A binder for this site on the DUF1893 domain-containing protein from unclassified Theionarchaea faces a problem of mixed chemistry. The surface combines a helix bearing aromatic and aliphatic side chains with a neighbouring strand, exposed backbone groups and charges of both signs. Covering nonpolar groups releases water favourably, but burying polar ones is costly unless they find new partners. All structures and binding outcomes here are predicted by computer from a model's assessment of the interface, and none is measured.

Target sequence: MYTDLESAKREFKRTKAAFVIVKDEKVVARSAEKGVAPFFFAANGLGEQVKNASLADKIVGKAVALLTVNSQMISVYTPLISDPAVKVLNDYNIYWEADQIVAMILNRNKDDQCPIEKMVTACDTPEEAFSILKRKFRG

Starting binder sequence: NDDDEEEQAELRERLFEQALRIYRRYRQARAAGGDDFSELEQEFLELVARAREVGLDDLAEAFLRMWRFFFPN

A model of the two together, with the target as the first chain:
Amino acid sequence: MYTDLESAKREFKRTKAAFVIVKDEKVVARSAEKGVAPFFFAANGLGEQVKNASLADKIVGKAVALLTVNSQMISVYTPLISDPAVKVLNDYNIYWEADQIVAMILNRNKDDQCPIEKMVTACDTPEEAFSILKRKFRG
Amino acid sequence: NDDDEEEQAELRERLFEQALRIYRRYRQARAAGGDDFSELEQEFLELVARAREVGLDDLAEAFLRMWRFFFPN
Repeated sequence: MYTDLESAKREFKRTKAAFVIVKDEKVVARSAEKGVAPFFFAANGLGEQVKNASLADKIVGKAVALLTVNSQMISVYTPLISDPAVKVLNDYNIYWEADQIVAMILNRNKDDQCPIEKMVTACDTPEEAFSILKRKFRG
Repeated sequence: NDDDEEEQAELRERLFEQALRIYRRYRQARAAGGDDFSELEQEFLELVARAREVGLDDLAEAFLRMWRFFFPN
């Protein structure tokens, strides 16, 4: 049973967060800021502190899925997941729950694919996605 | 005890949200063509000091990794 995932889902819904990360029954990160950049920042900075953690995230596309694999998280809940994200999570044996599955994550105007998703479409590995996103969100 | 742990968890969350806001401002300034981030760097280092001051050493280490990643000079 995924106790940390249930805690992440509960805190995510209670606080209306964009993402919540729980490990060992403690919230280790929470953010109301939309987008992949805050999640990338949290996962990269916390490092080993998010290994074996559980994530609740408002939208999970391929980028978030590959970052989750790269951080060695073990479970994910999201109201909205894309087909490419499902494939990633399944390929790496990460447990997931979602309210809705869509073919792709769209941009704000819903007239094209999300730009971050476009950047990682051709990625085959978590390491490649991390390198691309690191360059995008660098310091 | 349990109340102290919840207060520490809330403090950790608040400090981490502050770090994310500084990072957002950094990204916005860089996108606008800025090349002087000394104020944002100072704010981030003060956040590191605050985390240490309140006993959240693991968070302070995470903030230092973030700082060095985003402000390599």

The binder is a 73-residue miniprotein that meets the target mainly through its first and third helices. Each mutant is made from the best design so far, called the incumbent, and is compared with it. Only a mutant that improves on the incumbent replaces it.

## Mutant 1: Phe70Gln

Binder Phe70, in helix 3, rests against target Phe41 and Arg138. With glutamine in its place, the design is predicted to bind more weakly. No reliable bound arrangement emerges, so the new contacts are unknown, but a polar amide is probably a poor neighbour for the target's aromatic ring.

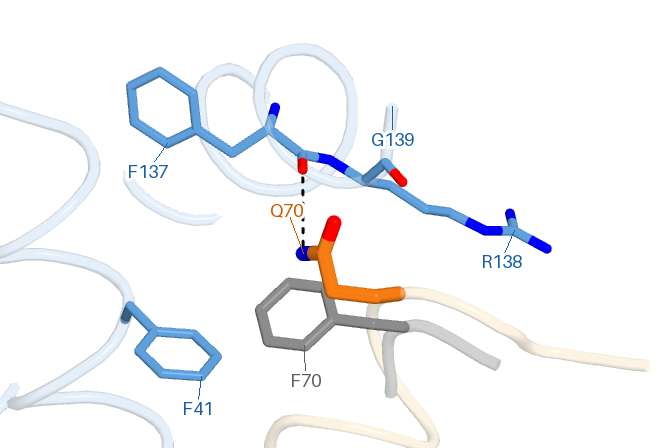
Phe70Gln, with the old side chain in gray, the new one in orange, and target Phe41, Phe137 and Arg138 in blue. These views use one predicted model apiece and draw its polar contacts as dashes; some don't hold up in repeat predictions, and the text doesn't count them.

## Mutant 2: Leu20Glu

This change puts an acid in helix 1, where binder Leu20 touches target Ser31, Pro38 and Phe41. Predicted binding weakens, and the binder cannot be placed with confidence. The likely cost is stripping water from a carboxylate in largely nonpolar surroundings.

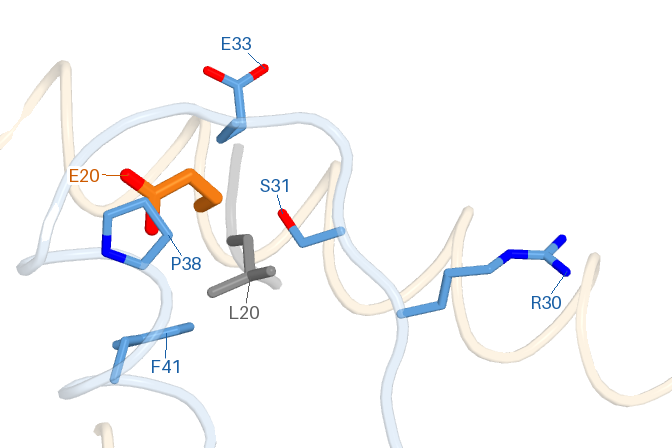
Leu20Glu beside target Ser31, Pro38 and Phe41.

## Mutant 3: Arg24Ser and Phe69Trp

Binder Arg24, in helix 1, forms a salt bridge with target Glu33, while binder Phe69, in helix 3, lies against target Phe40, Lys134 and Arg138. The double mutant is predicted to bind about as tightly as the incumbent. Serine touches and hydrogen-bonds to the same glutamate, and tryptophan keeps only the lysine contact. Both changes may be tolerated, or their effects may cancel.

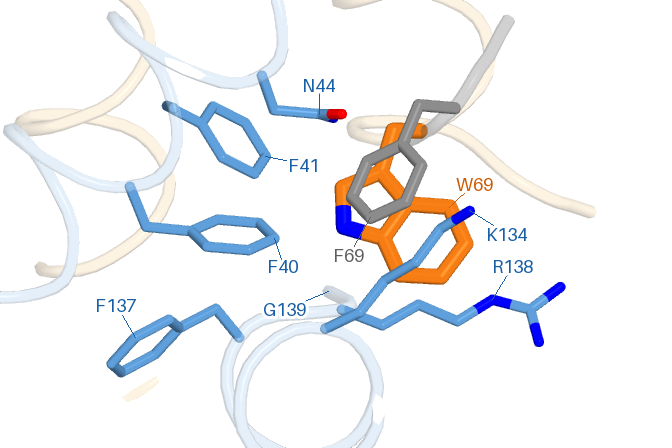
Phe69Trp among target Phe40, Lys134 and Arg138.

## Mutant 4: Phe70Val

A small branched side chain replaces the binder ring that touches target Phe41 and Arg138. This mutant is predicted to bind far more tightly and becomes the incumbent. Valine retains only the Phe41 contact, and binder Glu17 now reaches target Ser31. A compact nonpolar group may let the helices settle better than a bulky ring does, without the polarity of glutamine.

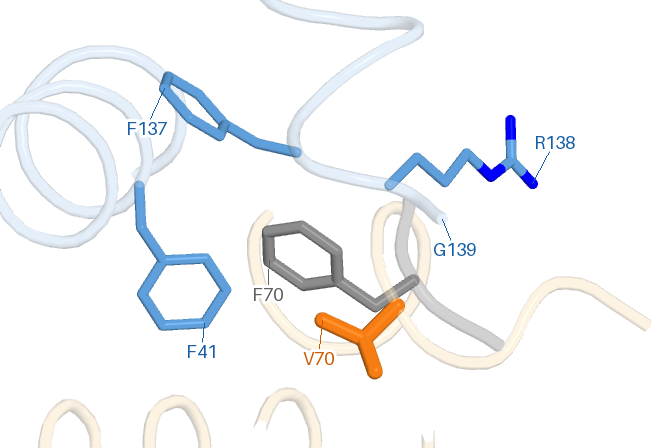
Phe70Val near target Phe41, Phe137 and Arg138.

## Mutant 5: Met66Gln

In helix 3 of the incumbent, Met66 lies across target Phe41, Ala42 and Gly45. The glutamine mutant is expected to bind more weakly. It hydrogen-bonds to the backbone of target Phe41 but no longer touches Ala42, and binder Phe16 leaves target Ala29 and Leu46. The new bond apparently fails to repay the burial of an amide.

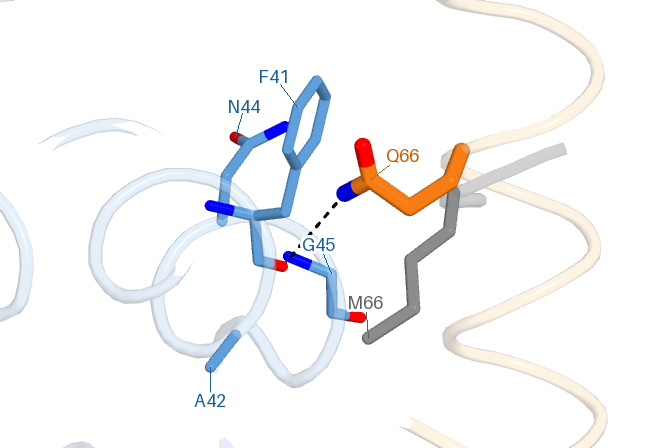
Met66Gln with target Phe41, Ala42 and Gly45.

## Mutant 6: Arg27Ser

Binder Arg27, in helix 1, leans on target Ala37. Shortening it to serine gives a design predicted to bind far more weakly, with no dependable model of the complex. Arginine's reach or its preference for helices may matter, although the modest original contact hardly explains so large an effect.

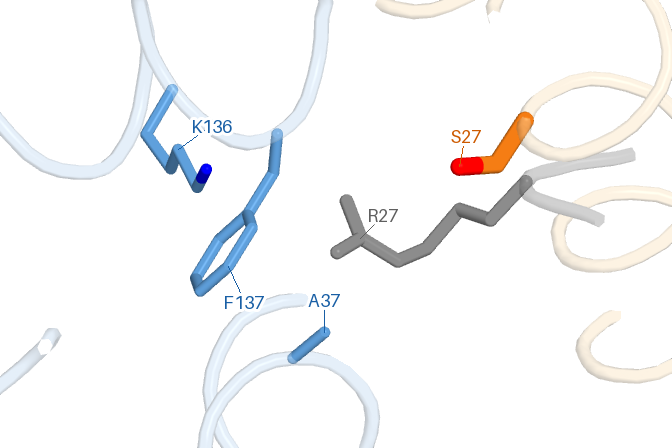
Arg27Ser near target Ala37, Lys136 and Phe137.

## Mutant 7: Tyr23Ser

Binder Tyr23, in helix 1, touches target Ala37, Pro38 and Phe41 and hydrogen-bonds to the backbone of target Phe137. With serine here, modelled binding is much weaker. Only the Phe41 contact survives, and binder Leu20 and Phe44 both lose touch with that ring, although binder Arg27 gains a salt bridge to target Glu33. Serine is presumably too short to fill the space or deliver its hydroxyl to the target backbone.

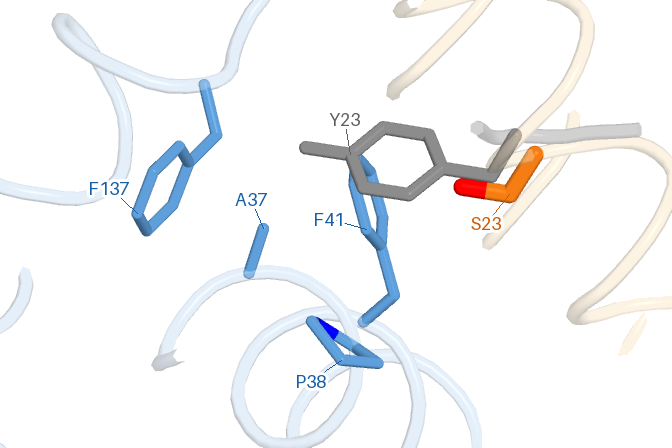
Tyr23Ser among target Ala37, Pro38, Phe41 and Phe137.

## Mutant 8: Asp58His

Binder Asp58, in helix 3, touches target Gln49 and hydrogen-bonds to it through the binder's backbone. Histidine leaves predicted binding essentially unchanged, so the incumbent stays. The contact persists without the hydrogen bond.

Elsewhere, binder Glu6 pairs with target Arg14 and Arg30 while approaching the like-charged target Glu11, and binder Phe16 leaves target Ala29 and Leu46. The same rearrangement accompanies Met66Gln, so by itself it says little about the outcome.

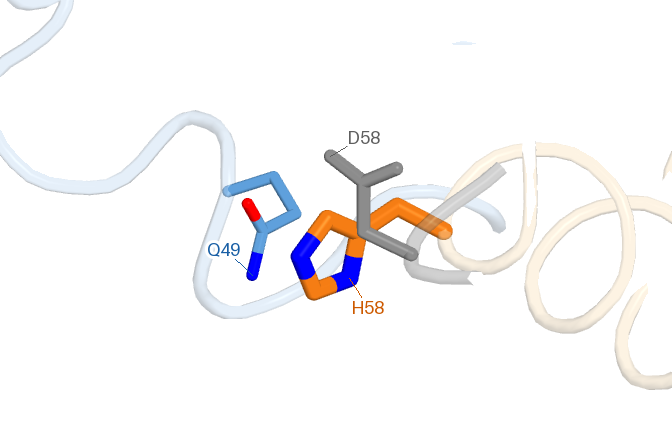
Asp58His beside target Gln49.

## Mutant 9: Asp58Tyr and Ala62Thr

Both changes enlarge binder residues in helix 3: Asp58, next to target Gln49, and Ala62, against target Leu46. Together they are predicted to weaken binding greatly. Tyrosine touches the glutamine without the backbone bond, while threonine leaves the leucine to contact target Gly45 and hydrogen-bond to its backbone. Crowding at position 62 is plausible, but the two effects cannot be separated.

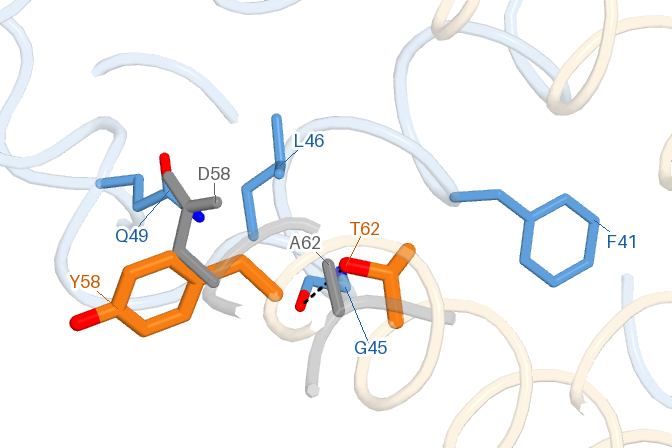
Asp58Tyr and Ala62Thr with target Gly45, Leu46 and Gln49.

## Mutant 10: Met66Asp

Aspartate replaces the binder methionine that covers target Phe41, Ala42 and Gly45. The mutant is predicted to bind far more weakly, and its position on the target is uncertain. The loss exceeds that with glutamine, consistent with a charge being harder to bury than a neutral amide.

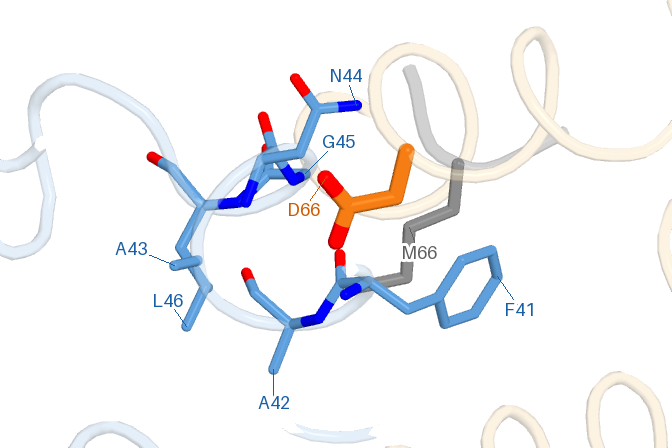
Met66Asp laid onto the earlier design's pose, near target Phe41, Ala42 and Gly45.

## Mutant 11: Arg27Pro

Proline takes the place of binder Arg27, the neighbour of target Ala37. Computed binding is far weaker. The binder shifts, and proline meets target Gly139 instead. Lacking a backbone amide hydrogen, proline may distort helix 1, and like serine it cannot supply arginine's long side chain.

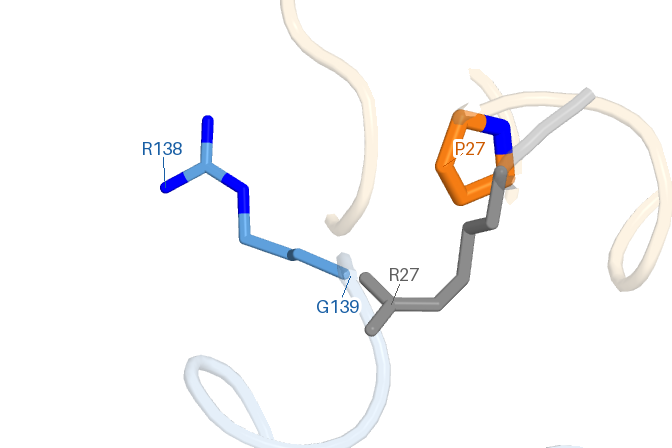
Arg27Pro near target Arg138 and Gly139, with the old binder laid onto the new pose.

## Mutant 12: Asp58Ser

Binder Asp58, with its contact and backbone hydrogen bond to target Gln49, changes to serine. The design is predicted to bind more tightly, and Ser58 joins Val70 in the incumbent. The backbone bond remains, although the other contact with the glutamine goes. Removing the charge while preserving that bond may be what helps, since histidine gives up the bond and brings no gain.

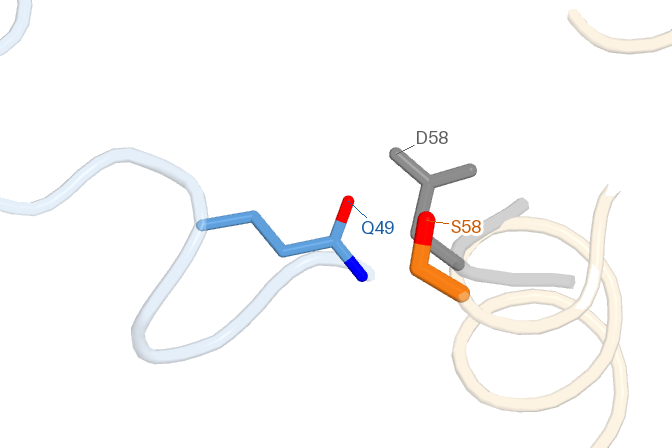
Asp58Ser beside target Gln49.

## Mutant 13: Ala19Gly

Binder Ala19, in helix 1, only grazes target Phe41. Without its methyl group, the design is predicted to bind far more weakly. Glycine makes similarly marginal contact, and binder Arg12 gains a hydrogen bond to target Gln49, so the contacts do not explain the loss. Glycine's flexibility may destabilize the helix.

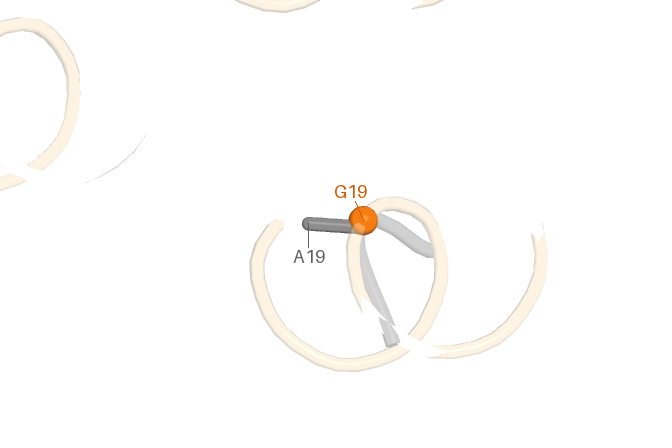
Ala19Gly, with no target residue close enough to be drawn.

## Mutant 14: Phe16Leu and Arg24His

In helix 1, binder Phe16 touches target Ala29, Ala42 and Leu46, and binder Arg24 pairs with target Glu33. Predicted binding is about the same with both changes, and neither is kept. Leucine reaches only target Ala29, while histidine touches the glutamate without a salt bridge. As in mutant 3, that bridge appears dispensable, though a new hydrogen bond from binder Arg12 to target Gln49 could mask a cost.

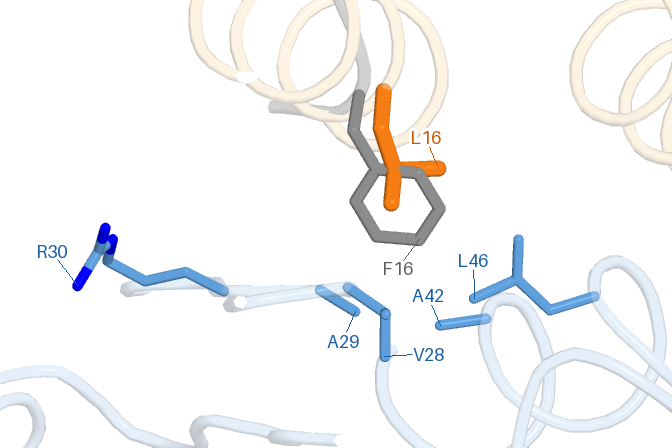
Phe16Leu among target Ala29, Ala42 and Leu46.

## Mutant 15: Glu13Trp and Ala19Met

Larger side chains replace two binder residues in helix 1: Glu13, which forms a salt bridge with target Arg30, and Ala19, at the fringe of target Phe41. This mutant is expected to bind much more weakly. Tryptophan lies against the arginine, methionine makes fuller contact with the phenylalanine, and binder Arg12 loses its packing against target Val28. The missing charge pair, crowding by methionine, or both could be responsible.

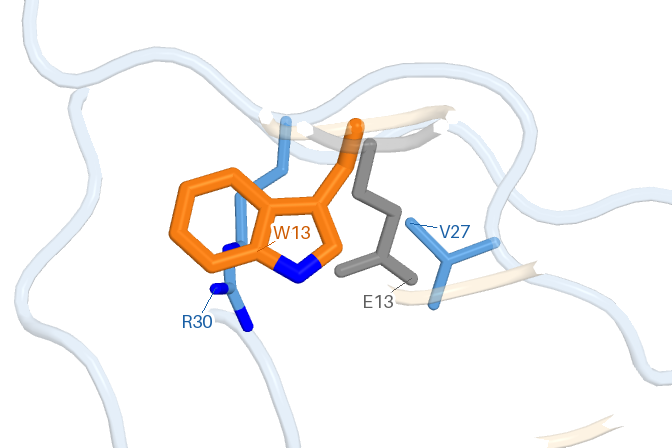
Glu13Trp near target Val27 and Arg30.

## Mutant 16: Ser58Leu and Pro72Gly

Binder Ser58 bonds through its backbone to target Gln49, whereas binder Pro72, in the terminal loop, has no lasting target contact. The double mutant is predicted to bind more tightly, and both changes enter the incumbent. Leucine keeps the hydrogen bond and also rests against the glutamine, while the glycine backbone bonds to target Arg138. Either added packing or a more flexible tail could account for the gain.

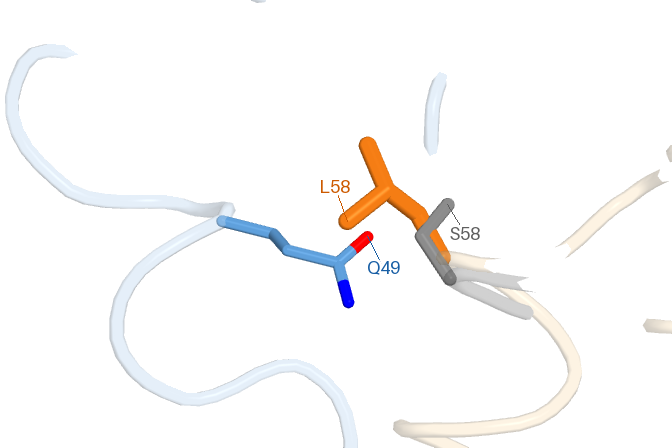
Ser58Leu beside target Gln49.

## Mutant 17: Met66Asn

Binder Met66 now covers target Phe41 and Gly45. With asparagine there, the design is predicted to bind more weakly. The new residue touches target Phe41 and hydrogen-bonds to its backbone and to target Asn44, but the binder shifts and loses contacts with Val28 and Ala29 on the target strand. Again, polar bonds seem a poor substitute for nonpolar coverage.

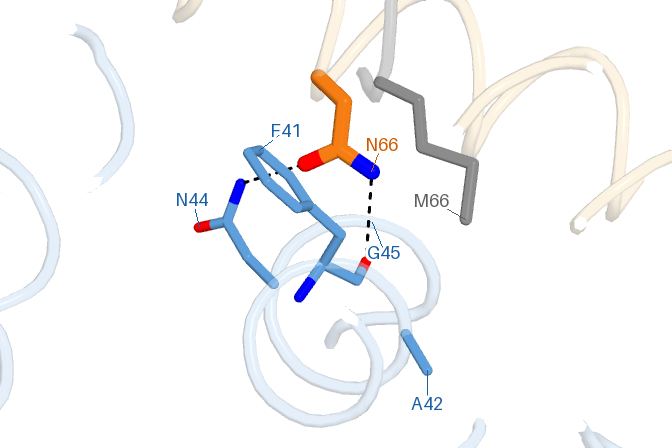
Met66Asn with target Phe41, Asn44 and Gly45.

## Mutant 18: Ala62Ile

Isoleucine replaces the small binder alanine that faces target Leu46. Predicted binding falls sharply. The new side chain touches both Gly45 and Leu46 of the target, but the binder moves and again loses contacts with the strand. There is probably too little room for a branched side chain, which would also fit the threonine in mutant 9.

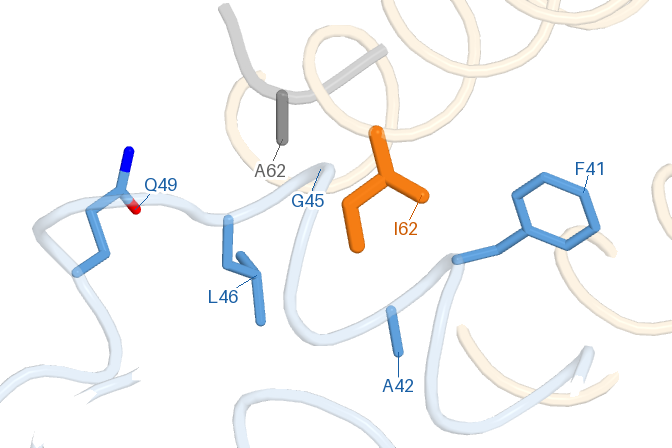
Ala62Ile near target Gly45, Leu46 and Gln49.

## Mutant 19: Met66Asn and Val70Tyr

Binder Met66 and Val70 both touch target Phe41, and the methionine also covers target Gly45. With both changed, the design is predicted to bind far more weakly. Both new residues still meet target Phe41, and asparagine adds hydrogen bonds along the target helix. However, binder Phe69 leaves that ring, and binder Tyr26 and Arg65 each lose a bond to the target backbone. Since Met66Asn alone costs less, tyrosine appears to add to the damage, perhaps by restoring bulk at position 70.

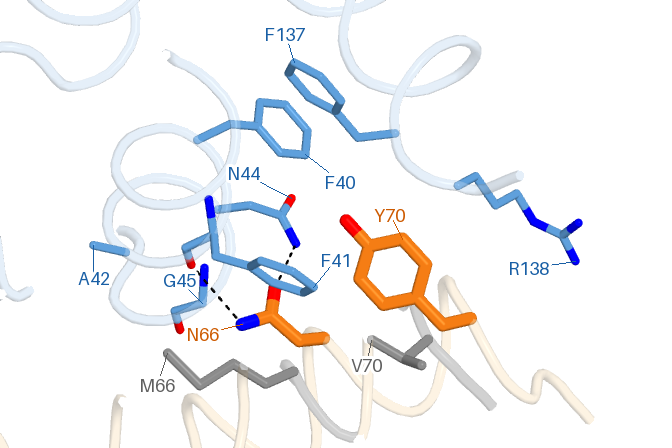
Met66Asn and Val70Tyr with target Phe41, Asn44, Gly45 and Arg138.

## What the target asks of a binder

The best design is mutant 16, which differs from the start by Asp58Leu, Phe70Val and Pro72Gly. It is predicted to bind far more tightly than the starting binder, with a confidently modelled interface.

Final sequence: NDDDEEEQAELRERLFEQALRIYRRYRQARAAGGDDFSELEQEFLELVARAREVGLDLLAEAFLRMWRFVFGN

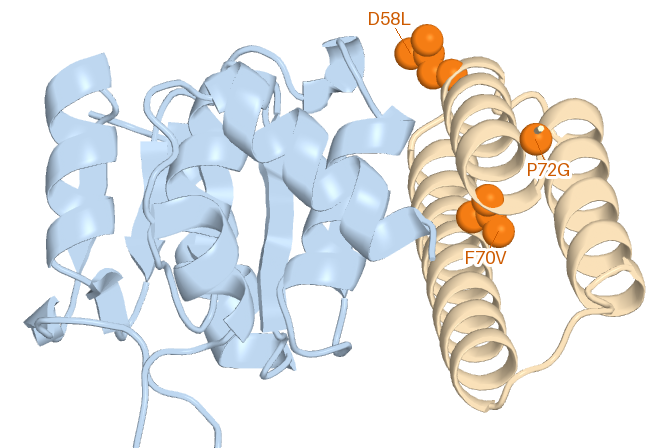
The whole final complex, with the target pale blue, the binder pale orange, and side chains that differ from the start as orange spheres.

The predictions favor a closely fitted, largely nonpolar surround for target Phe41, built from binder Leu20, Tyr23, Phe44, Met66, Phe69 and Val70. Position 23 suits a long aromatic side chain that can also bond to the target backbone, and positions 20 and 66 suit nonpolar ones. Size matters as well: compact valine does best at 70, and alanine is preferred at 19 and 62.

At the rim, the predictions favor keeping binder Arg27 and placing an uncharged residue at 58 that preserves the backbone bond to target Gln49. Glycine at binder position 72 and glutamate at 13 may help, though neither is tested alone, while positions 16, 24 and 69 appear to allow some variation. The changes to avoid are acids at 20 or 66, amides at 66 or 70, bulk at 62 or 70, serine at 23 or 27, and helix-weakening glycine at 19 or proline at 27.